# Replacements in a minibinder against a TonB C-terminal domain-containing protein

The target is a TonB C-terminal domain-containing protein from unclassified Acidobacteriota.

Target sequence: MSIGYAQDAARKILKKVPVQYPLVLKTKGIGGTVRLKVFIKPDGSVRDTTVLGGSAILAESAQKSVSQWKFSPSSSETAMEISVLFDPAVKPEN

Starting minibinder sequence: SHEYELALLKELKRYIQSVFRSFKERRRRRGGGPTAMEIKMDRAKKASLRKVNREIEEQERLVRS

Predicted starting complex, target first:
Amino acid sequence: MSIGYAQDAARKILKKVPVQYPLVLKTKGIGGTVRLKVFIKPDGSVRDTTVLGGSAILAESAQKSVSQWKFSPSSSETAMEISVLFDPAVKPEN
Amino acid sequence: SHEYELALLKELKRYIQSVFRSFKERRRRRGGGPTAMEIKMDRAKKASLRKVNREIEEQERLVRS
């Protein structure tokens, strides 16, 4: 590996809290893709998320869960984009 | 049925209201003013709430008729 930072910059997800698809939204057929920018502290916790695109009320559910994710440690804060699909035709996991 | 739809709309309203509360708390923790995207999303949330309120009023009339 020629550059260790490049490998550490690809933060691994250590704890992935499932994103909840609120039943009322699914029943009403309210779905789509939410894109988030996730700011990850060196210790692997999420400092903040910002919405890059998608439905405002779906984005809230995505942000709530992703804020609880944990990532691998790194020497510095990093940011990455995460896309979450809410498909009302698919049975939610768990 | 109109009764089922009314109950579903009331649940949707409660969910949208909970989104407003969560949005406010997240901004308070972060500090600073809202971003341009957050302003746009807040307007969309308010529009959704107005639409749901109108739909609730319509279903309440149908249930009572």
């Amino acid at each position: 590996m020629s550059i260790g930072y490049a490998q550490d910059a690809a933060r691994k997800i250590l704890k992935k809290v499932p994103v909840q698809y609120p039943l009322v939204l699914k029943t009403k057929g309210i779905g789509g893709t939410v894109r988030l920018k996730v700011f990850i502290k060196p210790d692997g916790s999420v400092r903040d998320t910002t919405v890059l695109g998608g439905s405002a009320i779906l984005a809230e559910s995505a942000q709530k869960s992703v804020s609880q994710w944990k990532f691998s440690p790194s020497s510095s804060e990093t940011a990455m984009e995460i896309s979450v699909l809410f498909d009302p035709a698919v049975k939610p996991e768990n | 049925s109109h009764e089922y739809e009314l109950a579903l709309l009331k649940e949707l309203k409660r969910y949208i209201q909970s989104v407003f509360r969560s949005f406010k708390e997240r901004r308070r923790r972060r500090g600073g003013g809202p971003t341009a995207m957050e302003i746009k999303m807040d307007r969309a949330k308010k529009a959704s709430l107005r639409k749901v309120n109108r739909e609730i009023e319509e279903q309440e009339r149908l249930v009572r008729s």

All structures and binding effects described here are computed rather than measured.

## 1. L8Y and S22N

Both replacements lie in the binder's first helix, where L8 rests against the target's V24, T27 and K28, and S22 hydrogen-bonds to the target's E60. Compared with the starting design, the variant is predicted to bind more weakly.

N22 keeps the hydrogen bond and lies against E60, but Y8 only grazes V24 and T27. The flat ring may fit less well than leucine, although this design cannot separate the two replacements.

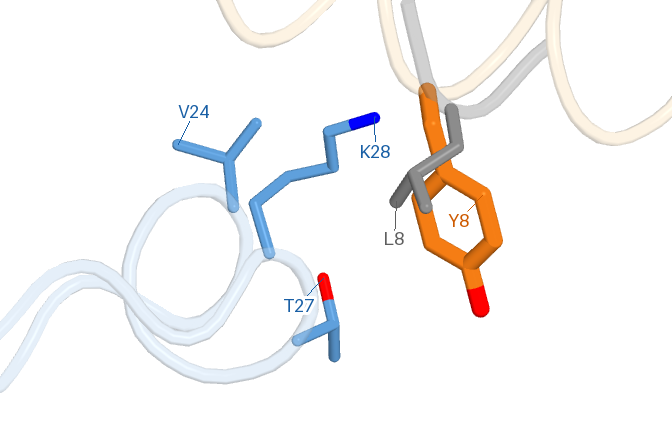
L8Y beside the target's V24, T27 and K28, with the old side chain in gray, the new one in orange and target residues in blue. These views use one predicted model apiece and draw its polar contacts as dashes; a bond that most other predictions lack is treated as absent in the text.

## 2. A47M

A47, in the binder's second helix, has no lasting contact with the target. The A47M variant's predicted affinity is about the same as that of the starting design.

Methionine finds no partner either, so its extra hydrophobic surface presumably goes unused. The replacement is not kept.

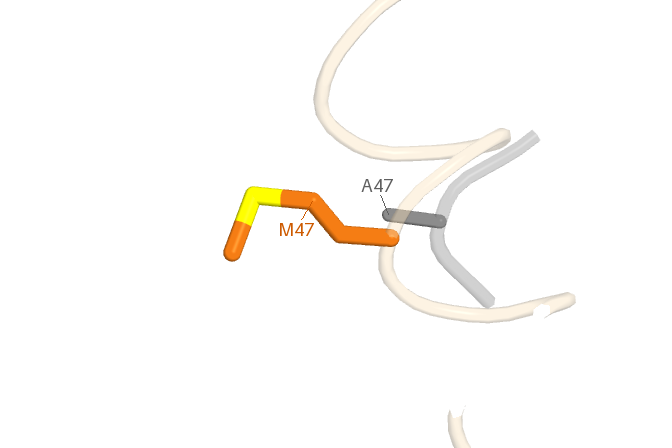
A47M, with no target residue near enough to be drawn.

## 3. M37E

M37, also in the second helix, brushes V51 and L52 on a target strand. With M37E, modelled binding holds roughly steady.

Glutamate gives up these faint contacts, which apparently contribute little. The starting design remains the best so far.

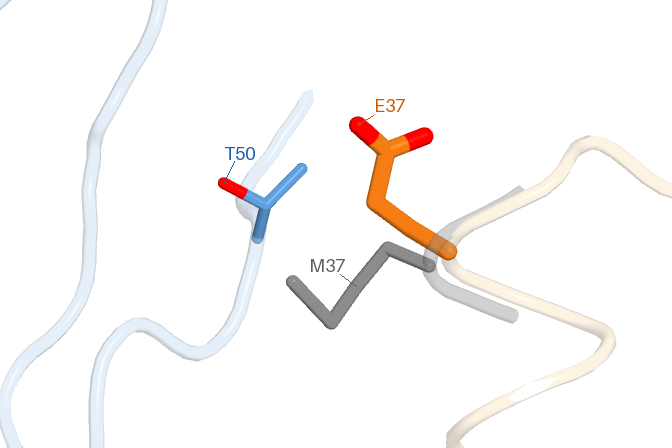
M37E near the target's T50, with the old binder laid onto the new pose.

## 4. M41Q and K45F

These positions lie one turn apart on the binder's second helix. M41 sits against the target's V51 and A56, and K45 against A56. The computed verdict on the pair is strongly stabilizing for binding, and this becomes the best design so far.

Q41 retains both contacts, while F45 reaches the target's I57 as well as A56. Elsewhere, the binder's R30 gains a salt bridge to the target's D48, and the binder's Y15 loses a hydrogen bond to the backbone of I57. An aromatic ring plausibly suits the nonpolar A56 and I57 better than a charged lysine does, but neither replacement is tested alone.

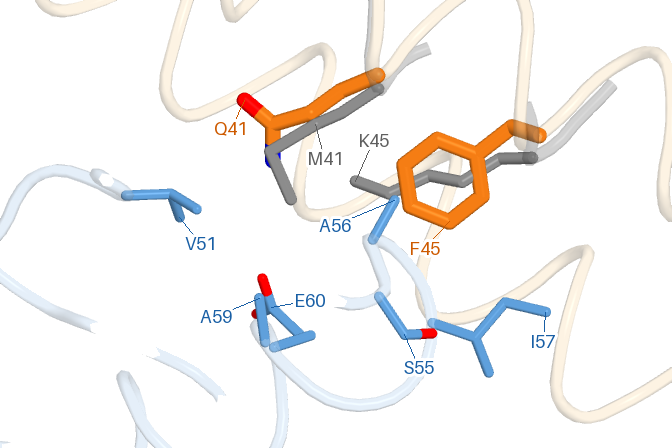
M41Q and K45F with the target's V51, S55, A56, I57, A59 and E60.

## 5. A44G

A44, in the second helix, makes only glancing contact with the target's A56. For A44G, the predicted result is approximate parity with the best design so far.

Glycine loses that contact, and the binder's Y15 regains its hydrogen bond to the target's I57 backbone. The alanine methyl group seems to matter little, but its removal brings no advantage and is not adopted.

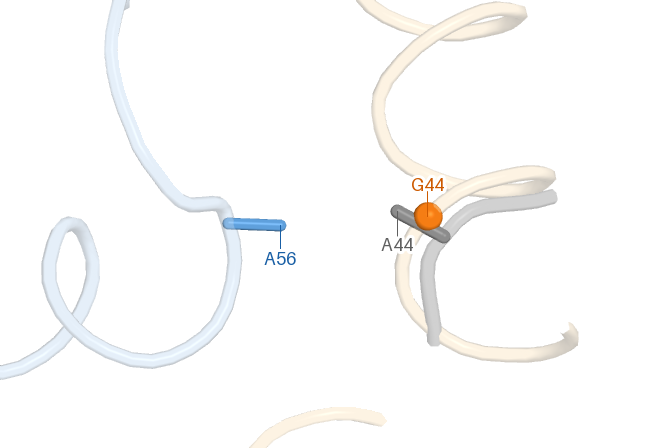
A44G next to the target's A56.

## 6. E11Q and G33P

E11, in the first helix, leans on the target's V24, while G33 lies in the binder's loop and has no regular partner on the target. Together, E11Q and G33P are expected to leave the binder about as able to bind as before.

Q11 still meets V24, and P33 remains out of contact. Glutamine closely resembles glutamate in shape, which may be all that a contact with valine requires. Neither replacement is carried forward.

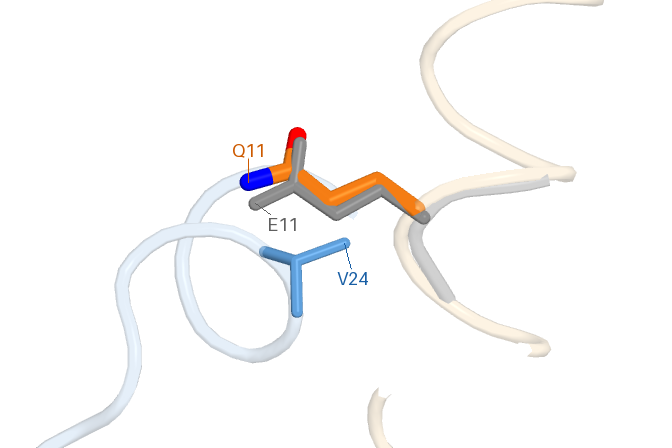
E11Q alongside the target's V24.

## 7. R26L

R26, in the first helix, forms a salt bridge with the target's E60 and both touches and hydrogen-bonds to its Q63. Set against the best design so far, the R26L variant is predicted to bind more weakly.

Leucine, shorter and uncharged, engages neither residue. The binder also loses its packing of S22 against E60 and of Q41 against V51, along with the salt bridge from R30 to the target's D48. This polar patch appears to need arginine's reach and hydrogen-bonding groups, which may also steady nearby contacts.

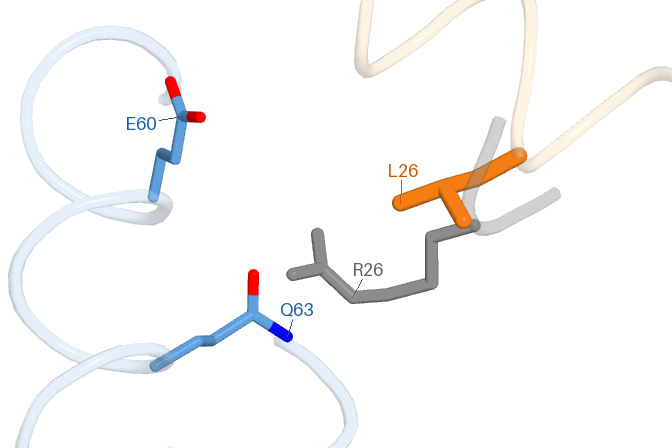
R26L with the target's E60 and Q63.

## 8. L8H

The binder's L8 nestles against V24, T27 and K28 on a target helix. The L8H variant's predicted affinity decreases.

Histidine only skims V24 and K28 and loses T27. Its flat, polar ring is probably a poor substitute for a branched hydrocarbon against valine and the nonpolar parts of threonine and lysine.

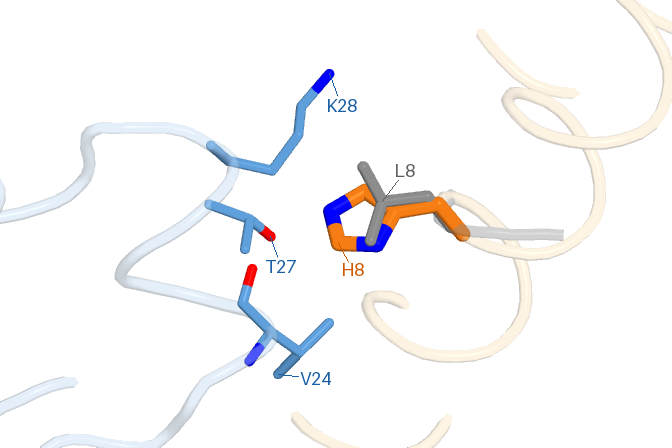
L8H beside the target's V24, T27 and K28.

## 9. L8A

Here the same leucine, with its contacts to the target's V24, T27 and K28, gives way to alanine. Modelled binding deteriorates relative to the best design so far.

A8 keeps just a faint contact with V24. Nonpolar character alone seems insufficient, since a methyl group cannot span the surface that leucine covers.

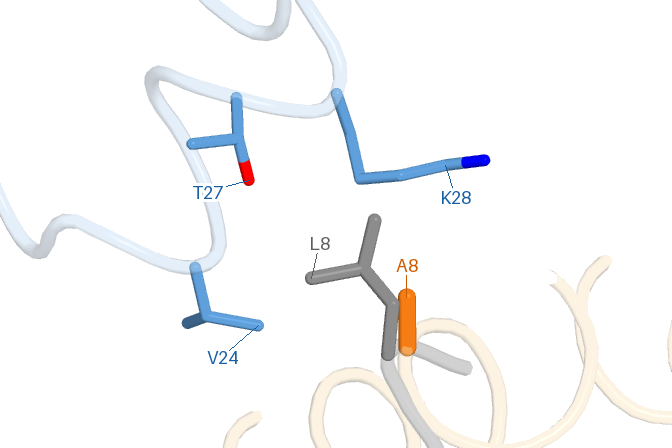
L8A facing the target's V24, T27 and K28.

## 10. L8Y

Tyrosine again replaces the leucine lying against the target's V24, T27 and K28, now without S22N and in the design carrying Q41 and F45. The computed verdict is destabilizing for binding.

Y8 contacts V24 and K28 and even hydrogen-bonds to the V24 backbone. However, it misses T27, and the binder's L12 loses its contact with the target's I30. With histidine, alanine and tyrosine all falling short, the site appears to favor leucine's particular size and shape, so L8 stays.

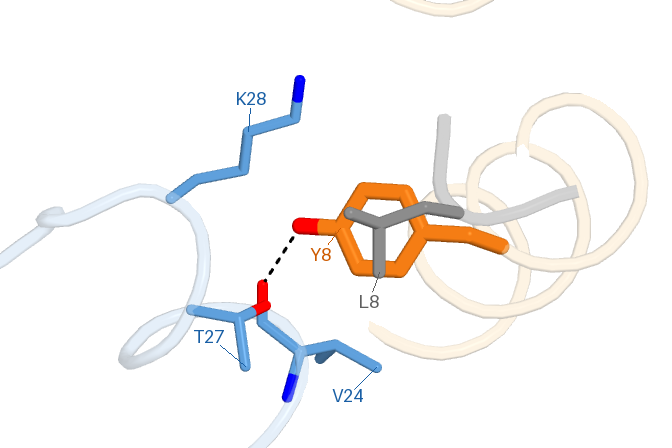
L8Y against the target's V24, T27 and K28.

## 11. Y15D

Y15, midway along the first helix, lies against the target's P22, V24, L25 and I57. For Y15D, the predicted result is a large loss of binding relative to the best design so far.

The variant has no reliably modelled position on the target, so its contacts cannot be described. A likely cause is that aspartate brings a negative charge to a hydrophobic patch, where it would shed water without finding a compensating partner.

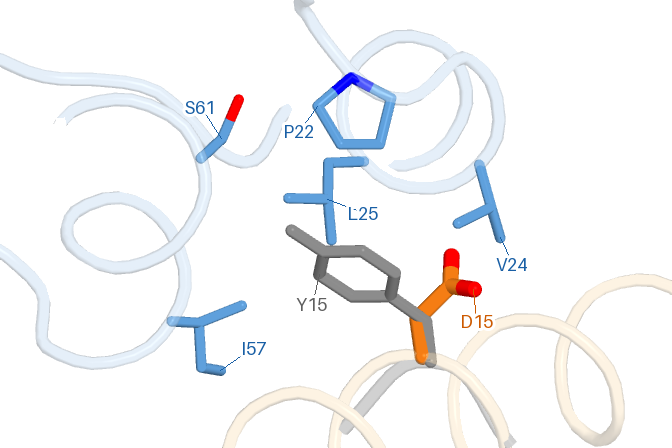
Y15D with the target's P22, V24, L25, I57 and S61, the variant being laid onto the earlier design's pose.

## 12. S48D

The binder's S48, in the second helix, lightly touches the target's I57. S48D is expected to leave the design about equally able to bind.

The new aspartate is just as peripheral. The binder's Y15 recovers its hydrogen bond to the I57 backbone, while S22 no longer lies against the target's E60. A charge seems tolerable at the rim of the hydrophobic surface, but the replacement is not kept.

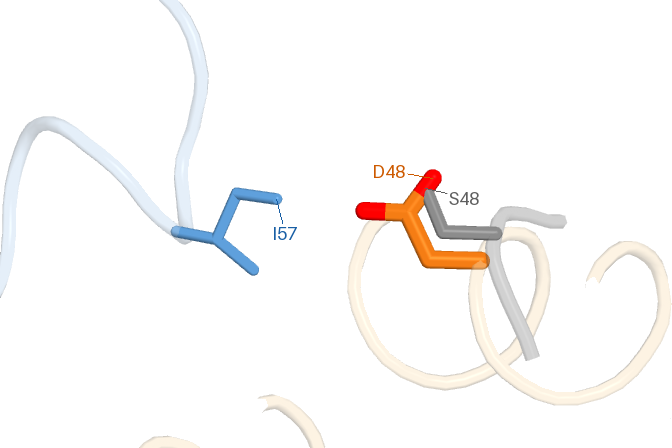
S48D near the target's I57.

## 13. F23R and A44G

F23, in the first helix, grazes the target's E60, and A44, in the second, grazes its A56. Compared with the best design so far, the double variant is predicted to bind more weakly.

R23 forms a salt bridge with E60, and G44 loses its contact. Meanwhile, the binder's S22 and R26 lose their packing against E60 and Q63, respectively, and R30 loses its salt bridge to the target's D48. Because A44G alone is roughly neutral, F23R is the likelier cause. Another arginine near R26 may disturb more than its own salt bridge repays.

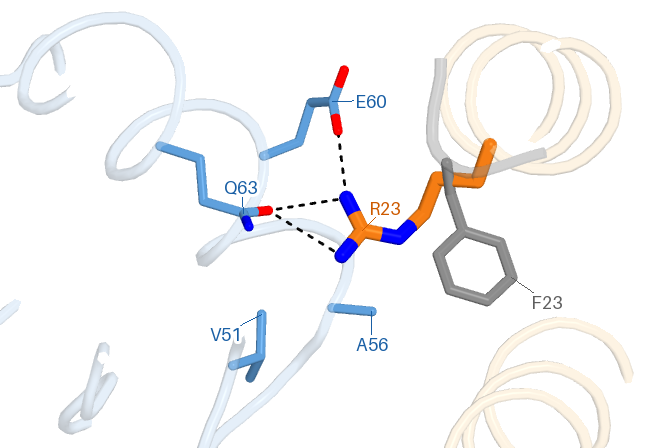
F23R with the target's V51, A56, E60 and Q63.

## 14. Y15V

Valine now replaces the binder's Y15, which covers the target's P22, V24, L25 and I57. The variant's predicted affinity increases, making it the best design so far.

V15 keeps P22, V24 and L25 but gives up I57, and the binder's F23 now settles against the target's E60. Taken with Y15D, this suggests that the patch needs a nonpolar partner but not a large ring. The smaller side chain may let the helix seat more comfortably.

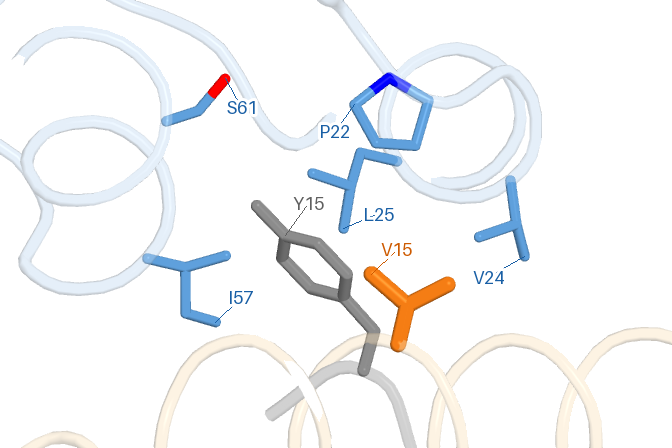
Y15V among the target's P22, V24, L25, I57 and S61.

## 15. L12W

L12, in the first helix, fits against the target's V24, K28 and I30. With L12W, modelled binding deteriorates sharply relative to the best design so far.

No dependable bound arrangement emerges. Tryptophan is hydrophobic but much bulkier than leucine, and it probably cannot fit without pushing the helix off the target.

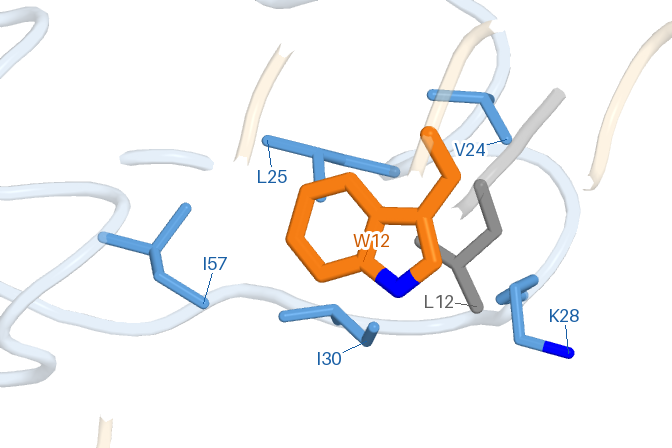
L12W with the target's V24, L25, K28, I30 and I57.

## 16. R26K

In the best design so far, the binder's R26 makes a salt bridge with the target's E60 and rests against Q63. The computed verdict on R26K is destabilizing for binding.

Lysine preserves the salt bridge and hydrogen-bonds to Q63, though it no longer rests against that residue. These similar contacts do not fully explain the loss. Since leucine also falls short, arginine's broad, flat guanidinium group may offer something beyond charge, and R26 stays.

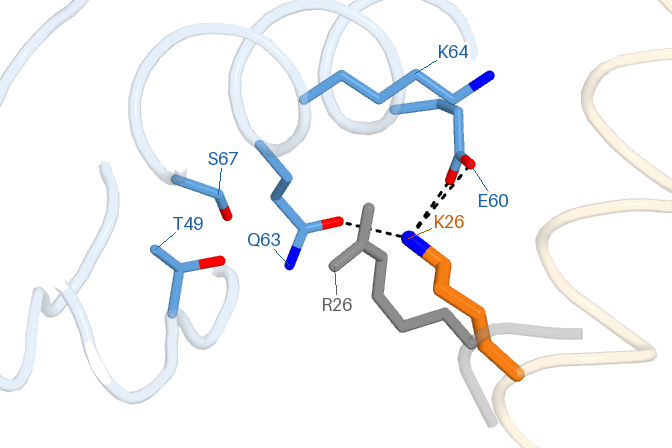
R26K with the target's T49, E60, Q63, K64 and S67.

## 17. V19A

V19, in the first helix, contacts the target's I57 and E60. For V19A, the predicted result is a gain in binding over the best design so far, and the replacement is kept.

A19 touches only E60, and the binder's R26 regains its hydrogen bond to the target's Q63. The binder's L12 loses its contact with K28, and S22 loses both its hydrogen bond and its packing with E60. These changes do not readily explain the gain, although alanine favors helices more than valine does and may relieve crowding.

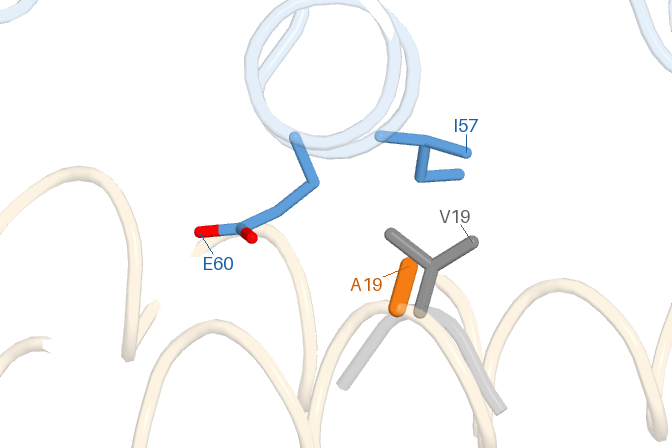
V19A beside the target's I57 and E60.

## The final design and what the target favors

The best design overall carries Y15V, V19A, M41Q and K45F, and is predicted to bind far better than the starting design.

Final sequence: SHEYELALLKELKRVIQSAFRSFKERRRRRGGGPTAMEIKQDRAFKASLRKVNREIEEQERLVRS

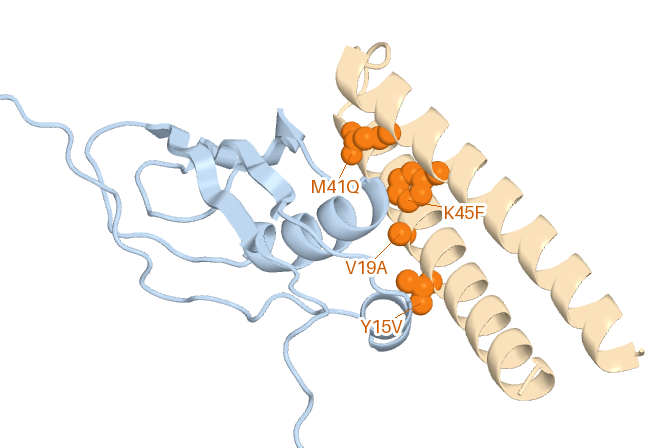
The whole final complex, with the target in pale blue, the binder in pale orange and the side chains that differ from the start as orange spheres.

The predictions favor nonpolar side chains of modest size along the binder's first helix. Leucines at 8 and 12 cover the target surface formed by V24, T27, K28 and I30, and valine at 15 meets P22, V24 and L25. Isoleucine at 16, never varied, contacts the target's I57, and alanine is preferred to valine at 19.

Around the target's E60, the predictions favor keeping the binder's F23 and R26, with the arginine pairing with E60 and hydrogen-bonding to Q63. Further modelled salt bridges, not tested directly, join the binder's E5 to the target's K28 and the binder's R30 to the target's D48. On the second helix, Q41 and F45 are favored as a pair, lying over the target's V51, A56, I57 and E60. Binder positions 11, 33, 37, 44, 47 and 48 appear tolerant of the replacements tried.

The predictions weigh most heavily against aspartate at binder position 15 and tryptophan at 12. They also disfavor tyrosine, histidine or alanine at 8, leucine or lysine at 26, and probably arginine at 23. On this target, they favor a close hydrophobic fit over an added polar bond that disturbs neighboring contacts.